The target is a DNA-binding transcriptional regulator of the MarR family from Deinococcus. The site is largely helical, mixing nonpolar patches with charged side chains, and the binder is a nanobody, numbered sequentially along its chain.

Target sequence: MSFPEAAPLPAATDLHAQPLRFLTAYWGVWQGLSGRANDRLGAHGLDLRSFIALSYVQGQPTSPGELARVLDVPKYEVTRILDRLTALGAITRDSDPANARSRRLDVTPSGRALWHAAVQTVTAVVGPALATLGPRVDPLTADLEHLAALTEDTP

Starting nanobody: QVQLQESGGGLVQAGGSLRLSCAASGNLFFVISMGWYRQAPGKEREFVASITRSGFARYADSVKGRFTISRDNAKNTVYLQMNSLKPEDTAVYYCAVRQVPPFSPSGRLTYWGQGTQVTVSS

Folding the sequences together gives this model.
Amino acid sequence: MSFPEAAPLPAATDLHAQPLRFLTAYWGVWQGLSGRANDRLGAHGLDLRSFIALSYVQGQPTSPGELARVLDVPKYEVTRILDRLTALGAITRDSDPANARSRRLDVTPSGRALWHAAVQTVTAVVGPALATLGPRVDPLTADLEHLAALTEDTP
Amino acid sequence: QVQLQESGGGLVQAGGSLRLSCAASGNLFFVISMGWYRQAPGKEREFVASITRSGFARYADSVKGRFTISRDNAKNTVYLQMNSLKPEDTAVYYCAVRQVPPFSPSGRLTYWGQGTQVTVSS
């Protein structure tokens, strides 16, 4: 797909305003909704990063390095997040002292219940905001997916 | 968490058709697109097609007009209809799922299926 053919440029003065205007709006939505979700997840003993970590550990082994990349945190912060999830009873870990770097992470039944409750909490934050847009939500979401797909690198 | 099961490969004569399918299961929460890549012997893996949940499809130039990607969201399954097959389409075809976690571009993850062989005889 080629951008130059599909999207003729607007007037020169509008080009500079419009690309930054879109980015500002995009950042505002993410910051506002993610901040509220993070605060409300506190009722579960979670924050947004620990909720996402729990989502990734479900059902399959995940390495600490992979989680560090997903969460955009140093590996020592991954350890703190996993310790918290363990303390909540949400995950179990293999405690092999000889190979701690390759620990297997498993989600417990209470961890799956916690994850489900956390999803409902996040949905309760995001849903009302989207409802203000009514029927425009679906085409907006499709357009955002389209833009996200165009910006992915291919192998 | 994401599991991919591919099917539909096989041997077909030039000009023929095959349909690949890939069922995804597990935690699909952050998935932005599903698609297909292929790798011929001695070549690098290359993009074939991808589709978003809303149905926006992209294709490599080499397959446009011959291949169609589609998606059944209820089954979390993607299909690749391959028509007018040529010997140069011979490759292992890999299903791919791309995730976009919310914090960092460096955290983007691709999960790959085991691959299914497509062989097009002349």
């Amino acid at each position: 797909m080629s951008f130059p053919e599909a999207a003729p440029l607007p007037a020169a003065t509008d080009l500079h305003a419009q690309p930054l205007r879109f980015l500002t709006a995009y950042w505002g939505v993410w910051q506002g909704l993610s901040g509220r979700a993070n605060d409300r997840l506190g009722a579960h003993g979670l924050d947004l990063r620990s909720f996402i970590a729990l989502s990734y550990v479900q059902g399959q082994p995940t390495s600490p390095g992979e989680l560090a990349r997903v969460l955009d945190v140093p590996k020592y912060e991954v350890t703190r997040i996993l310790d918290r999830l363990t303390a909540l009873g949400a995950i179990t870990r293999d405690s092999d002292p000889a190979n701690a770097r390759s620990r297997r992470l498993d989600v417990t039944p209470s961890g799956r219940a916690l994850w489900h409750a956390a999803v409902q909490t996040v949905t309760a934050v995001v849903g009302p905001a989207l409802a203000t847009l009514g029927p425009r939500v679906d085409p907006l979401t499709a357009d955002l997916e389209h833009l996200a797909a165009l910006t992915e690198d291919t192998p | 968490q994401v599991q991919l099961q591919e099917s539909g490969g096989g041997l077909v004569q030039a000009g023929g058709s095959l349909r690949l399918s890939c069922a995804a299961s597990g935690n699909l929460f952050f998935v932005i697109s599903m698609g297909w890549y292929r790798q011929a012997p001695g070549k690098e893996r290359e993009f074939v097609a991808s589709i978003t949940r809303s149905g926006f499809a992209r294709y490599a130039d080499s397959v446009k007009g011959r291949f169609t990607i589609s998606r059944d969201n209820a089954k979390n399954t993607v299909y690749l209809q391959m028509n007018s097959l040529k010997p140069e389409d011979t490759a292992v075809y890999y299903c791919a799922v791309r995730q976009v976690p919310p914090f960092s571009p460096s955290g983007r993850l691709t999960y790959w299926g085991q691959g299914t062989q497509v062989t097009v005889s002349s």

Every structure and binding outcome here is computed, not measured. Each candidate is built on the template, the best design so far, and its mutations are kept only if it becomes the new template. Mutated positions always belong to the binder, and CDR1, CDR2 and CDR3 are its binding loops.

## Ser54Asn and Phe56Leu

In CDR2, Ser54 touches target Ala142 and hydrogen-bonds to Glu145, while Phe56 rests on target His146. Is changing both a predicted gain, loss or wash?

A large loss, with no reliable binding pose. Disturbed hydrogen bonding, the missing ring or both could be responsible.

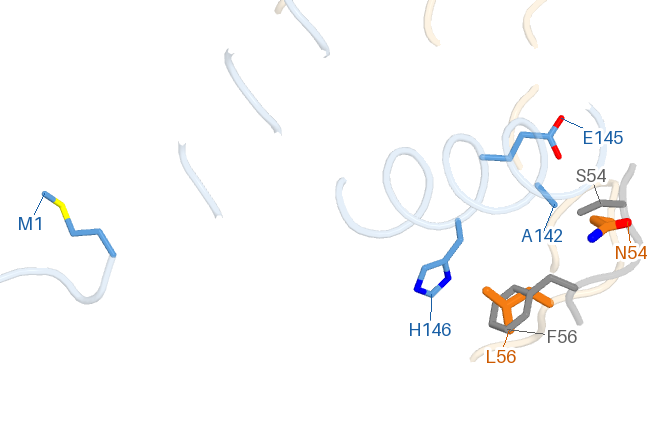
Ser54Asn and Phe56Leu near target Ala142, Glu145 and His146, with old side chains gray, new ones orange and target residues blue. Only one of the repeated predictions is pictured each time, with dashes for its possible hydrogen bonds; a bond that most other predictions lack is treated as absent in the text.

## Ser104Pro

Ser104 in CDR3 lies against target Asp72. True or false: the proline variant and the template are predicted to bind about equally?

False; the variant does worse. Proline only grazes Asp72, and CDR1 loses contacts with target Phe51 and Ser55. A rigid residue unable to donate hydrogen bonds probably suits this acidic neighbor poorly.

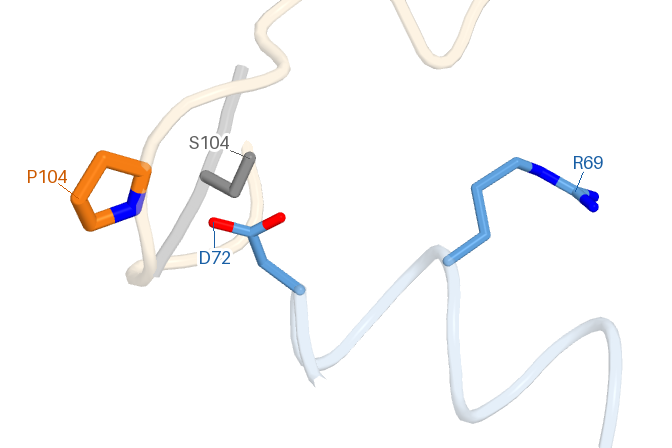
Ser104Pro near target Arg69 and Asp72.

## Ser106Gln

Ser106 in CDR3 just brushes target Arg69. Does glutamine weaken or strengthen the modelled grip?

Neither. It touches target Asp72 and makes backbone-mediated hydrogen bonds with Tyr56 and Val70, but losses in CDR1 and at binder Leu109 may offset these.

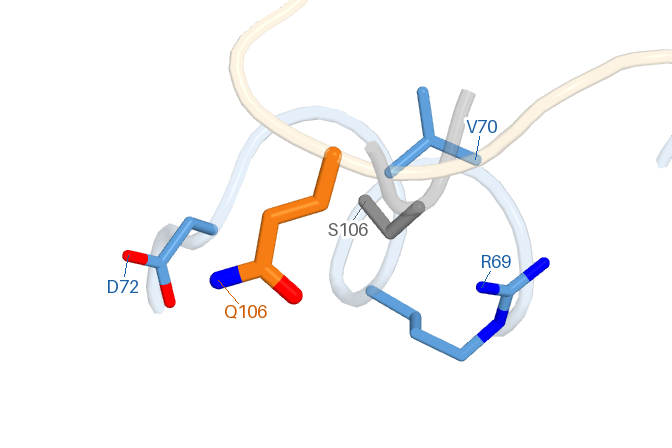
Ser106Gln near target Arg69, Val70 and Asp72, with the old binder overlaid on the new pose.

## Gly107Arg

Gly107 in CDR3 makes glancing contact with target Arg69 and Val70. Is the arginine variant expected to bind worse?

Yes, worse. Arginine finds no lasting partner, the pose shifts and CDR1 contacts rearrange. Its positive charge may be unwelcome near Arg69.

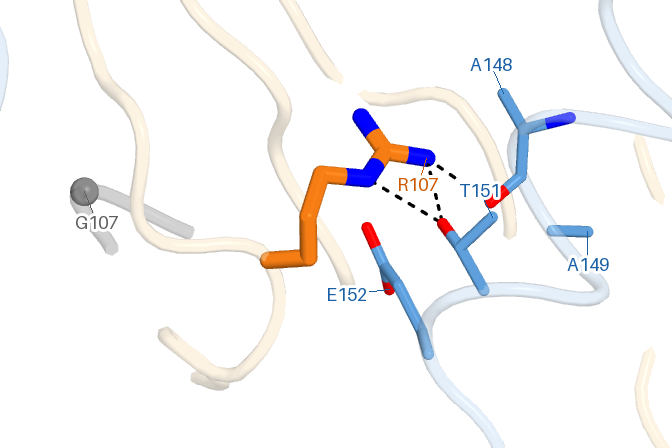
Gly107Arg near target Ala148, Ala149, Thr151 and Glu152, with the old binder overlaid on the new pose.

## Phe56Trp

Binder Phe56 sits against target His146. If we introduce tryptophan, should predicted binding improve?

No, expect no meaningful change. The larger ring hydrogen-bonds to His146 and also covers Ala149 and Leu150. This helix face seems to accept either aromatic without rewarding the extra area.

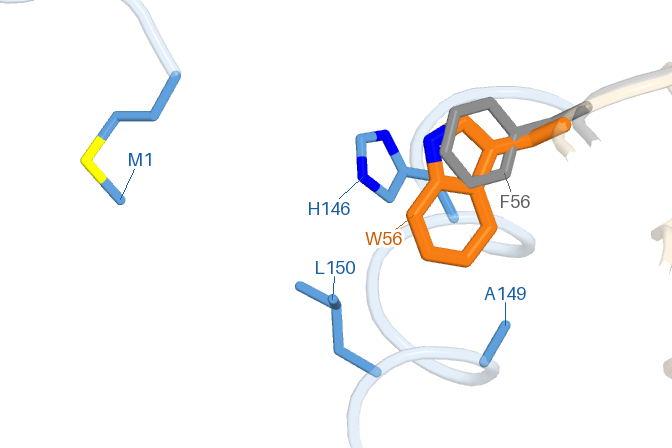
Phe56Trp near target His146, Ala149 and Leu150.

## Gly107Gln

Gly107 is at the fringe of target Arg69 and Val70. Would glutamine make the modelled binding any different?

Essentially no. It merely skims Arg69. Since a neutral side chain is tolerated, arginine's trouble probably comes from charge or length rather than a need for glycine.

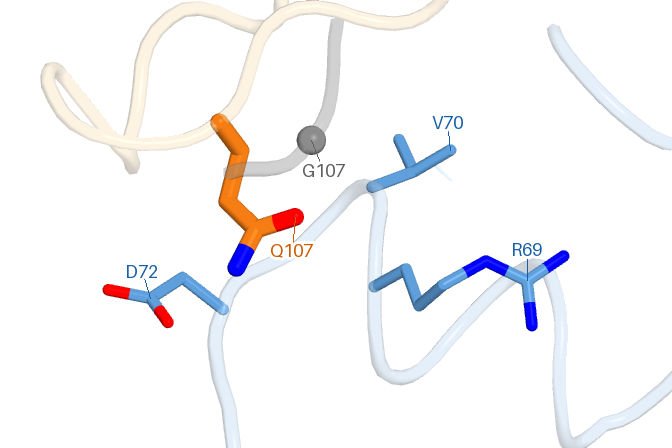
Gly107Gln near target Arg69, Val70 and Asp72.

## Leu109Phe

Leu109 in CDR3 nestles against target Tyr56, Glu66 and Val70. Is phenylalanine a computed gain, loss or wash?

A wash. The ring keeps only Tyr56, which suggests that nonpolar contact with this tyrosine may be enough here.

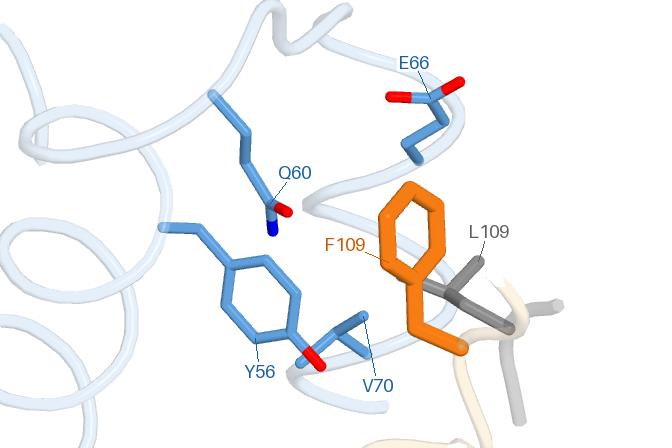
Leu109Phe near target Tyr56, Glu66 and Val70.

## Ile32Arg

Ile32 in CDR1 presses on target Glu145 and Ala148. True or false: arginine leaves predicted binding about the same?

False; it is far worse, and no credible pose emerges. Despite the acid nearby, the spot probably needs compact nonpolar packing that a long, charged chain cannot supply.

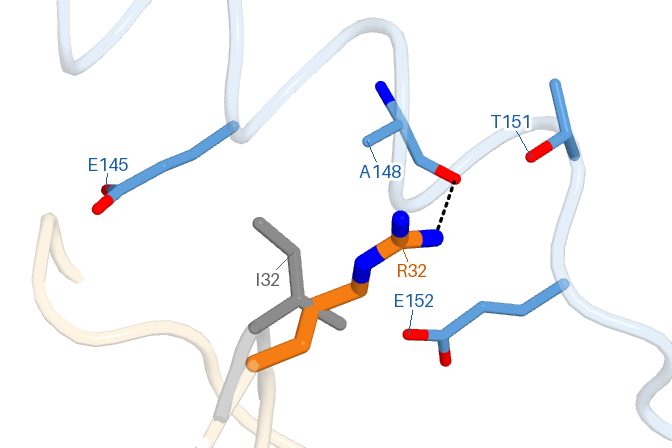
Ile32Arg near target Glu145, Ala148 and Glu152.

## Phe103Ser and Tyr111Val

In CDR3, Phe103 contacts target Leu48, Arg49, Ile52 and Leu71, while Tyr111 grazes target Tyr56 and Glu66. Does this pair weaken or strengthen the predicted grip?

It weakens it greatly, leaving no dependable pose. Putting a small polar serine on a mostly hydrophobic patch is the likelier cause, though neither mutation is tested alone.

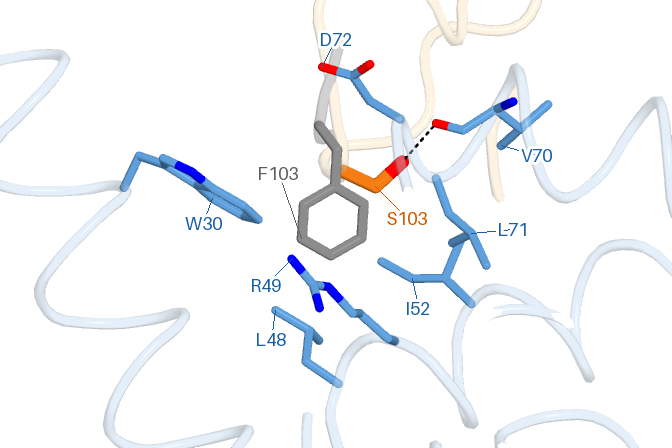
Phe103Ser near target Leu48, Arg49, Ile52 and Leu71.

## Ser33Gly and Thr52Ala

Ser33 in CDR1 lightly touches target Glu152, and Thr52 in CDR2 leans on target Glu145. Is this variant going to bind worse in the model?

Yes, worse, and its pose is uncertain. Both mutations trim side chains facing the same helix, so either could remove useful support.

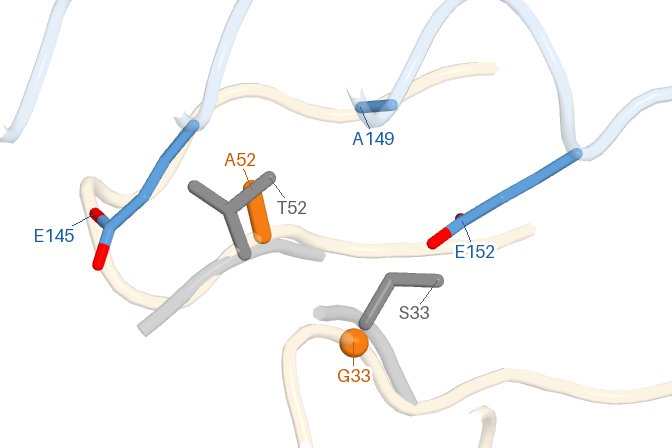
Ser33Gly and Thr52Ala near target Glu145, Ala149 and Glu152.

## Pro101Arg

Pro101 in CDR3 rests on target Val70. Should we expect arginine to improve binding?

Yes, improvement is predicted, and this becomes the template. Arginine keeps Val70, reaches Asp72 and hydrogen-bonds to the backbone of target Arg69. Its reach and charge plausibly suit this acidic edge, although the pose also shifts, so the benefit may not be purely local.

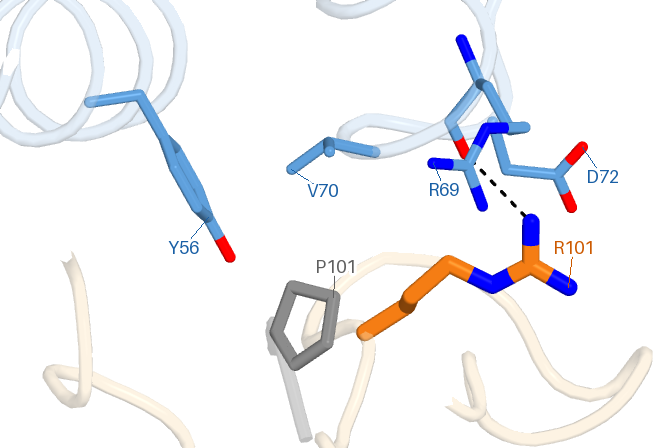
Pro101Arg near target Arg69, Val70 and Asp72.

## Ser106Glu

In the new template, Ser106 hydrogen-bonds to target Asp72. Would glutamate change predicted binding?

No, it stays about level. The hydrogen bond disappears and glutamate hardly meets Asp72. As with glutamine, the result suggests a forgiving position.

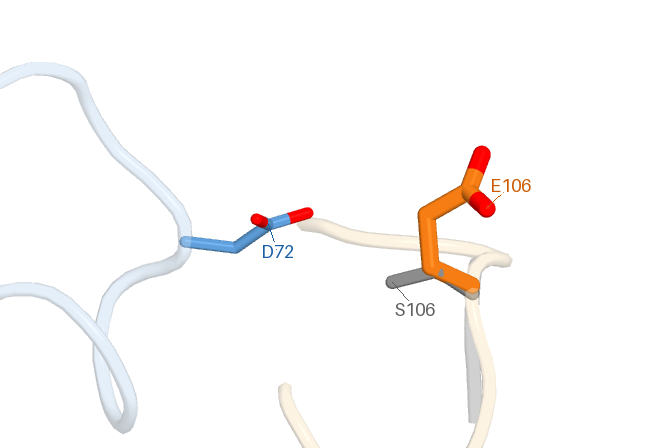
Ser106Glu near target Asp72.

## Phe56Leu

Binder Phe56 now spans target His146, Ala149 and Leu150. Is leucine, on its own, a predicted gain, loss or wash?

A loss. Leucine touches Ala142 and His146 but gives up Ala149 and Leu150, and binder Arg98 loses its salt bridge to target Glu152. A broad ring, whether phenylalanine or tryptophan, apparently covers this helix better.

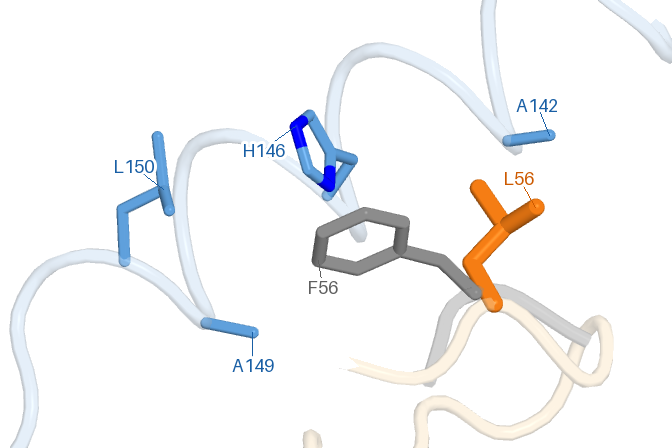
Phe56Leu near target Ala142, His146, Ala149 and Leu150.

## Ser33Thr and Phe103Leu

Ser33 now hydrogen-bonds to target Glu152, and Phe103 contacts target Trp30, Leu48, Arg49 and Ile52. True or false: this pair leaves computed binding about equal?

False; the variant does better and becomes the template. Threonine keeps the hydrogen bond and adds packing on Ala149 and Glu152, while leucine holds the same patch apart from Trp30. The added methyl group or a better leucine fit could explain it, but their shares cannot be separated.

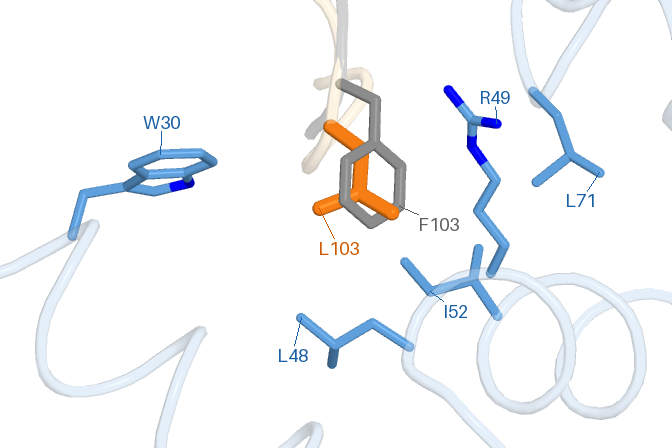
Phe103Leu near target Trp30, Leu48, Arg49 and Ile52.

## Phe29Pro

Phe29 in CDR1 has no persistent target contact in this template. Does proline weaken or strengthen the modelled grip?

It strengthens it, giving a new template. Proline settles against target Ser55 and Tyr56, while binder Asn27 gains a backbone hydrogen bond with target Gln58 and binder Leu28 meets target Gln60. Proline may hold the loop in a shape that fits this surface.

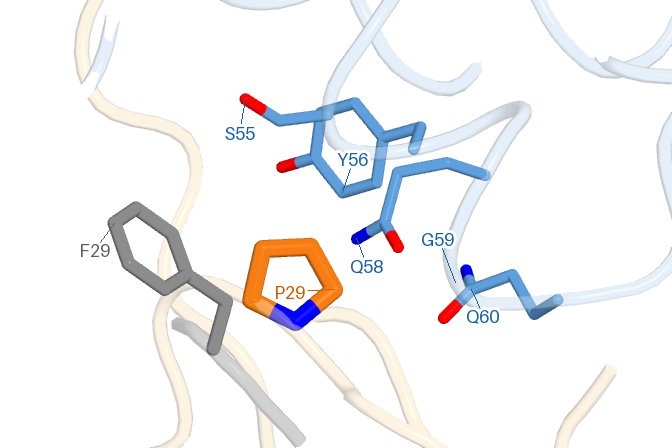
Phe29Pro near target Ser55, Tyr56, Gln58 and Gln60.

## Thr52Val

Binder Thr52 lies against target Glu145. Is the valine variant predicted to bind worse?

No, about equally. Valine has nearly the same shape and keeps the contact, so the hydroxyl appears dispensable.

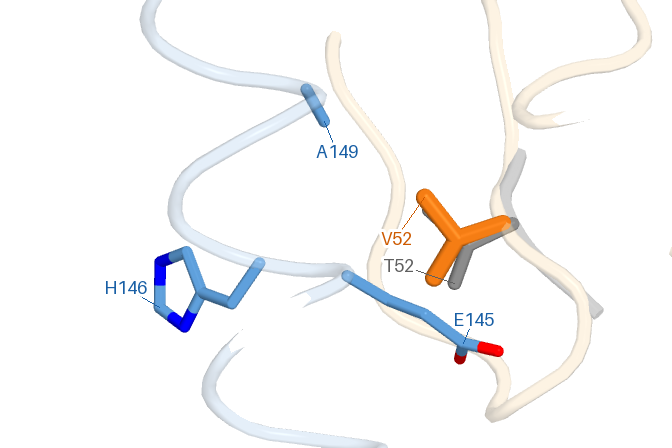
Thr52Val near target Glu145, His146 and Ala149.

## Thr52Ile and Phe56Pro

Binder Thr52 meets target Glu145, and Phe56 covers target His146, Ala149 and Leu150. If we change both, should predicted binding improve?

No, expect a decline. Isoleucine touches Glu145 and His146, but proline makes no stable contact. Losing the ring is the likely cost, in line with Phe56Leu, though isoleucine may contribute.

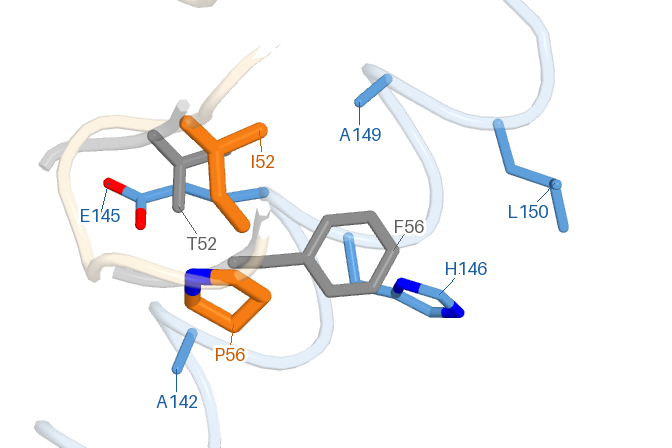
Thr52Ile and Phe56Pro near target Glu145, His146, Ala149 and Leu150.

## Thr52Tyr and Arg58Leu

Binder Thr52 touches target Glu145, while Arg58 in CDR2 lies along target Ala149 and Leu150 and hydrogen-bonds to the Ala149 backbone. Would this pair make the modelled binding any different?

Yes, weaker. Tyrosine adds hydrogen bonds to Glu152 and the Ala149 backbone, but leucine only brushes Ala149, and binder Ile32 loses Glu145 and Ala148. Crowding by tyrosine, the loss of arginine or both may outweigh the new bonds.

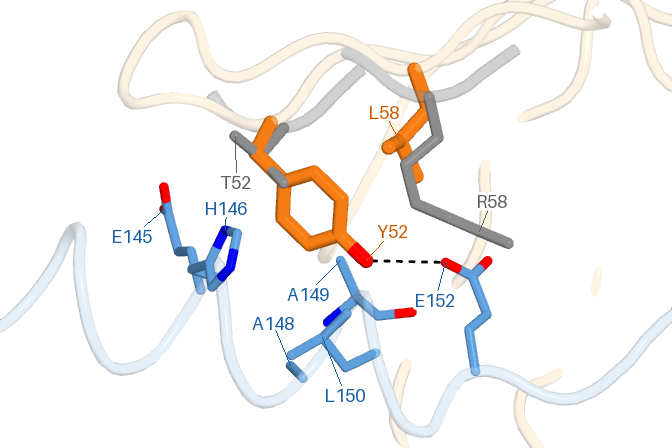
Thr52Tyr and Arg58Leu near target Glu145, Ala149, Leu150 and Glu152.

## What the target asks of a binder

The best design carries Phe29Pro, Ser33Thr, Pro101Arg and Phe103Leu. It is predicted to bind far better than the starting nanobody, with a confidently modelled interface.

Final nanobody: QVQLQESGGGLVQAGGSLRLSCAASGNLPFVITMGWYRQAPGKEREFVASITRSGFARYADSVKGRFTISRDNAKNTVYLQMNSLKPEDTAVYYCAVRQVRPLSPSGRLTYWGQGTQVTVSS

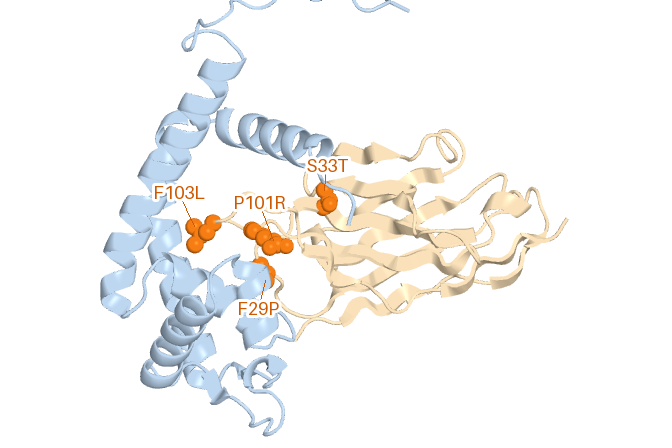
The final complex, with the target pale blue, the binder pale orange and side chains that differ from the start as orange spheres.

Along the target helix from Ala142 to Glu152, the predictions favor compact nonpolar packing from binder position 32, a hydroxyl at 33 and an aromatic ring at 56. Threonine or valine serves at 52. Binder Ser54 and Arg58 add hydrogen bonds and look worth keeping, though each is changed only within a pair. Binder Arg98 and Arg108 form salt bridges with the target's acidic tail.

Across the rest of the site, the predictions favor a sizeable hydrophobic residue at binder position 103 for target Leu48 and Ile52, and proline at 29, beside Phe30, for target Ser55 and Tyr56. Near target Arg69 to Asp72, they prefer arginine at 101 and serine at 104. Positions 106 and 109 tolerate the substitutions tried.

The predictions argue against arginine at 32 or 107, proline at 104 and removing the ring at 56, and more tentatively against serine at 103 or trimming 33 and 52 together. Extra contacts alone do not reliably improve predicted binding, so check what each mutation displaces as well as what it adds.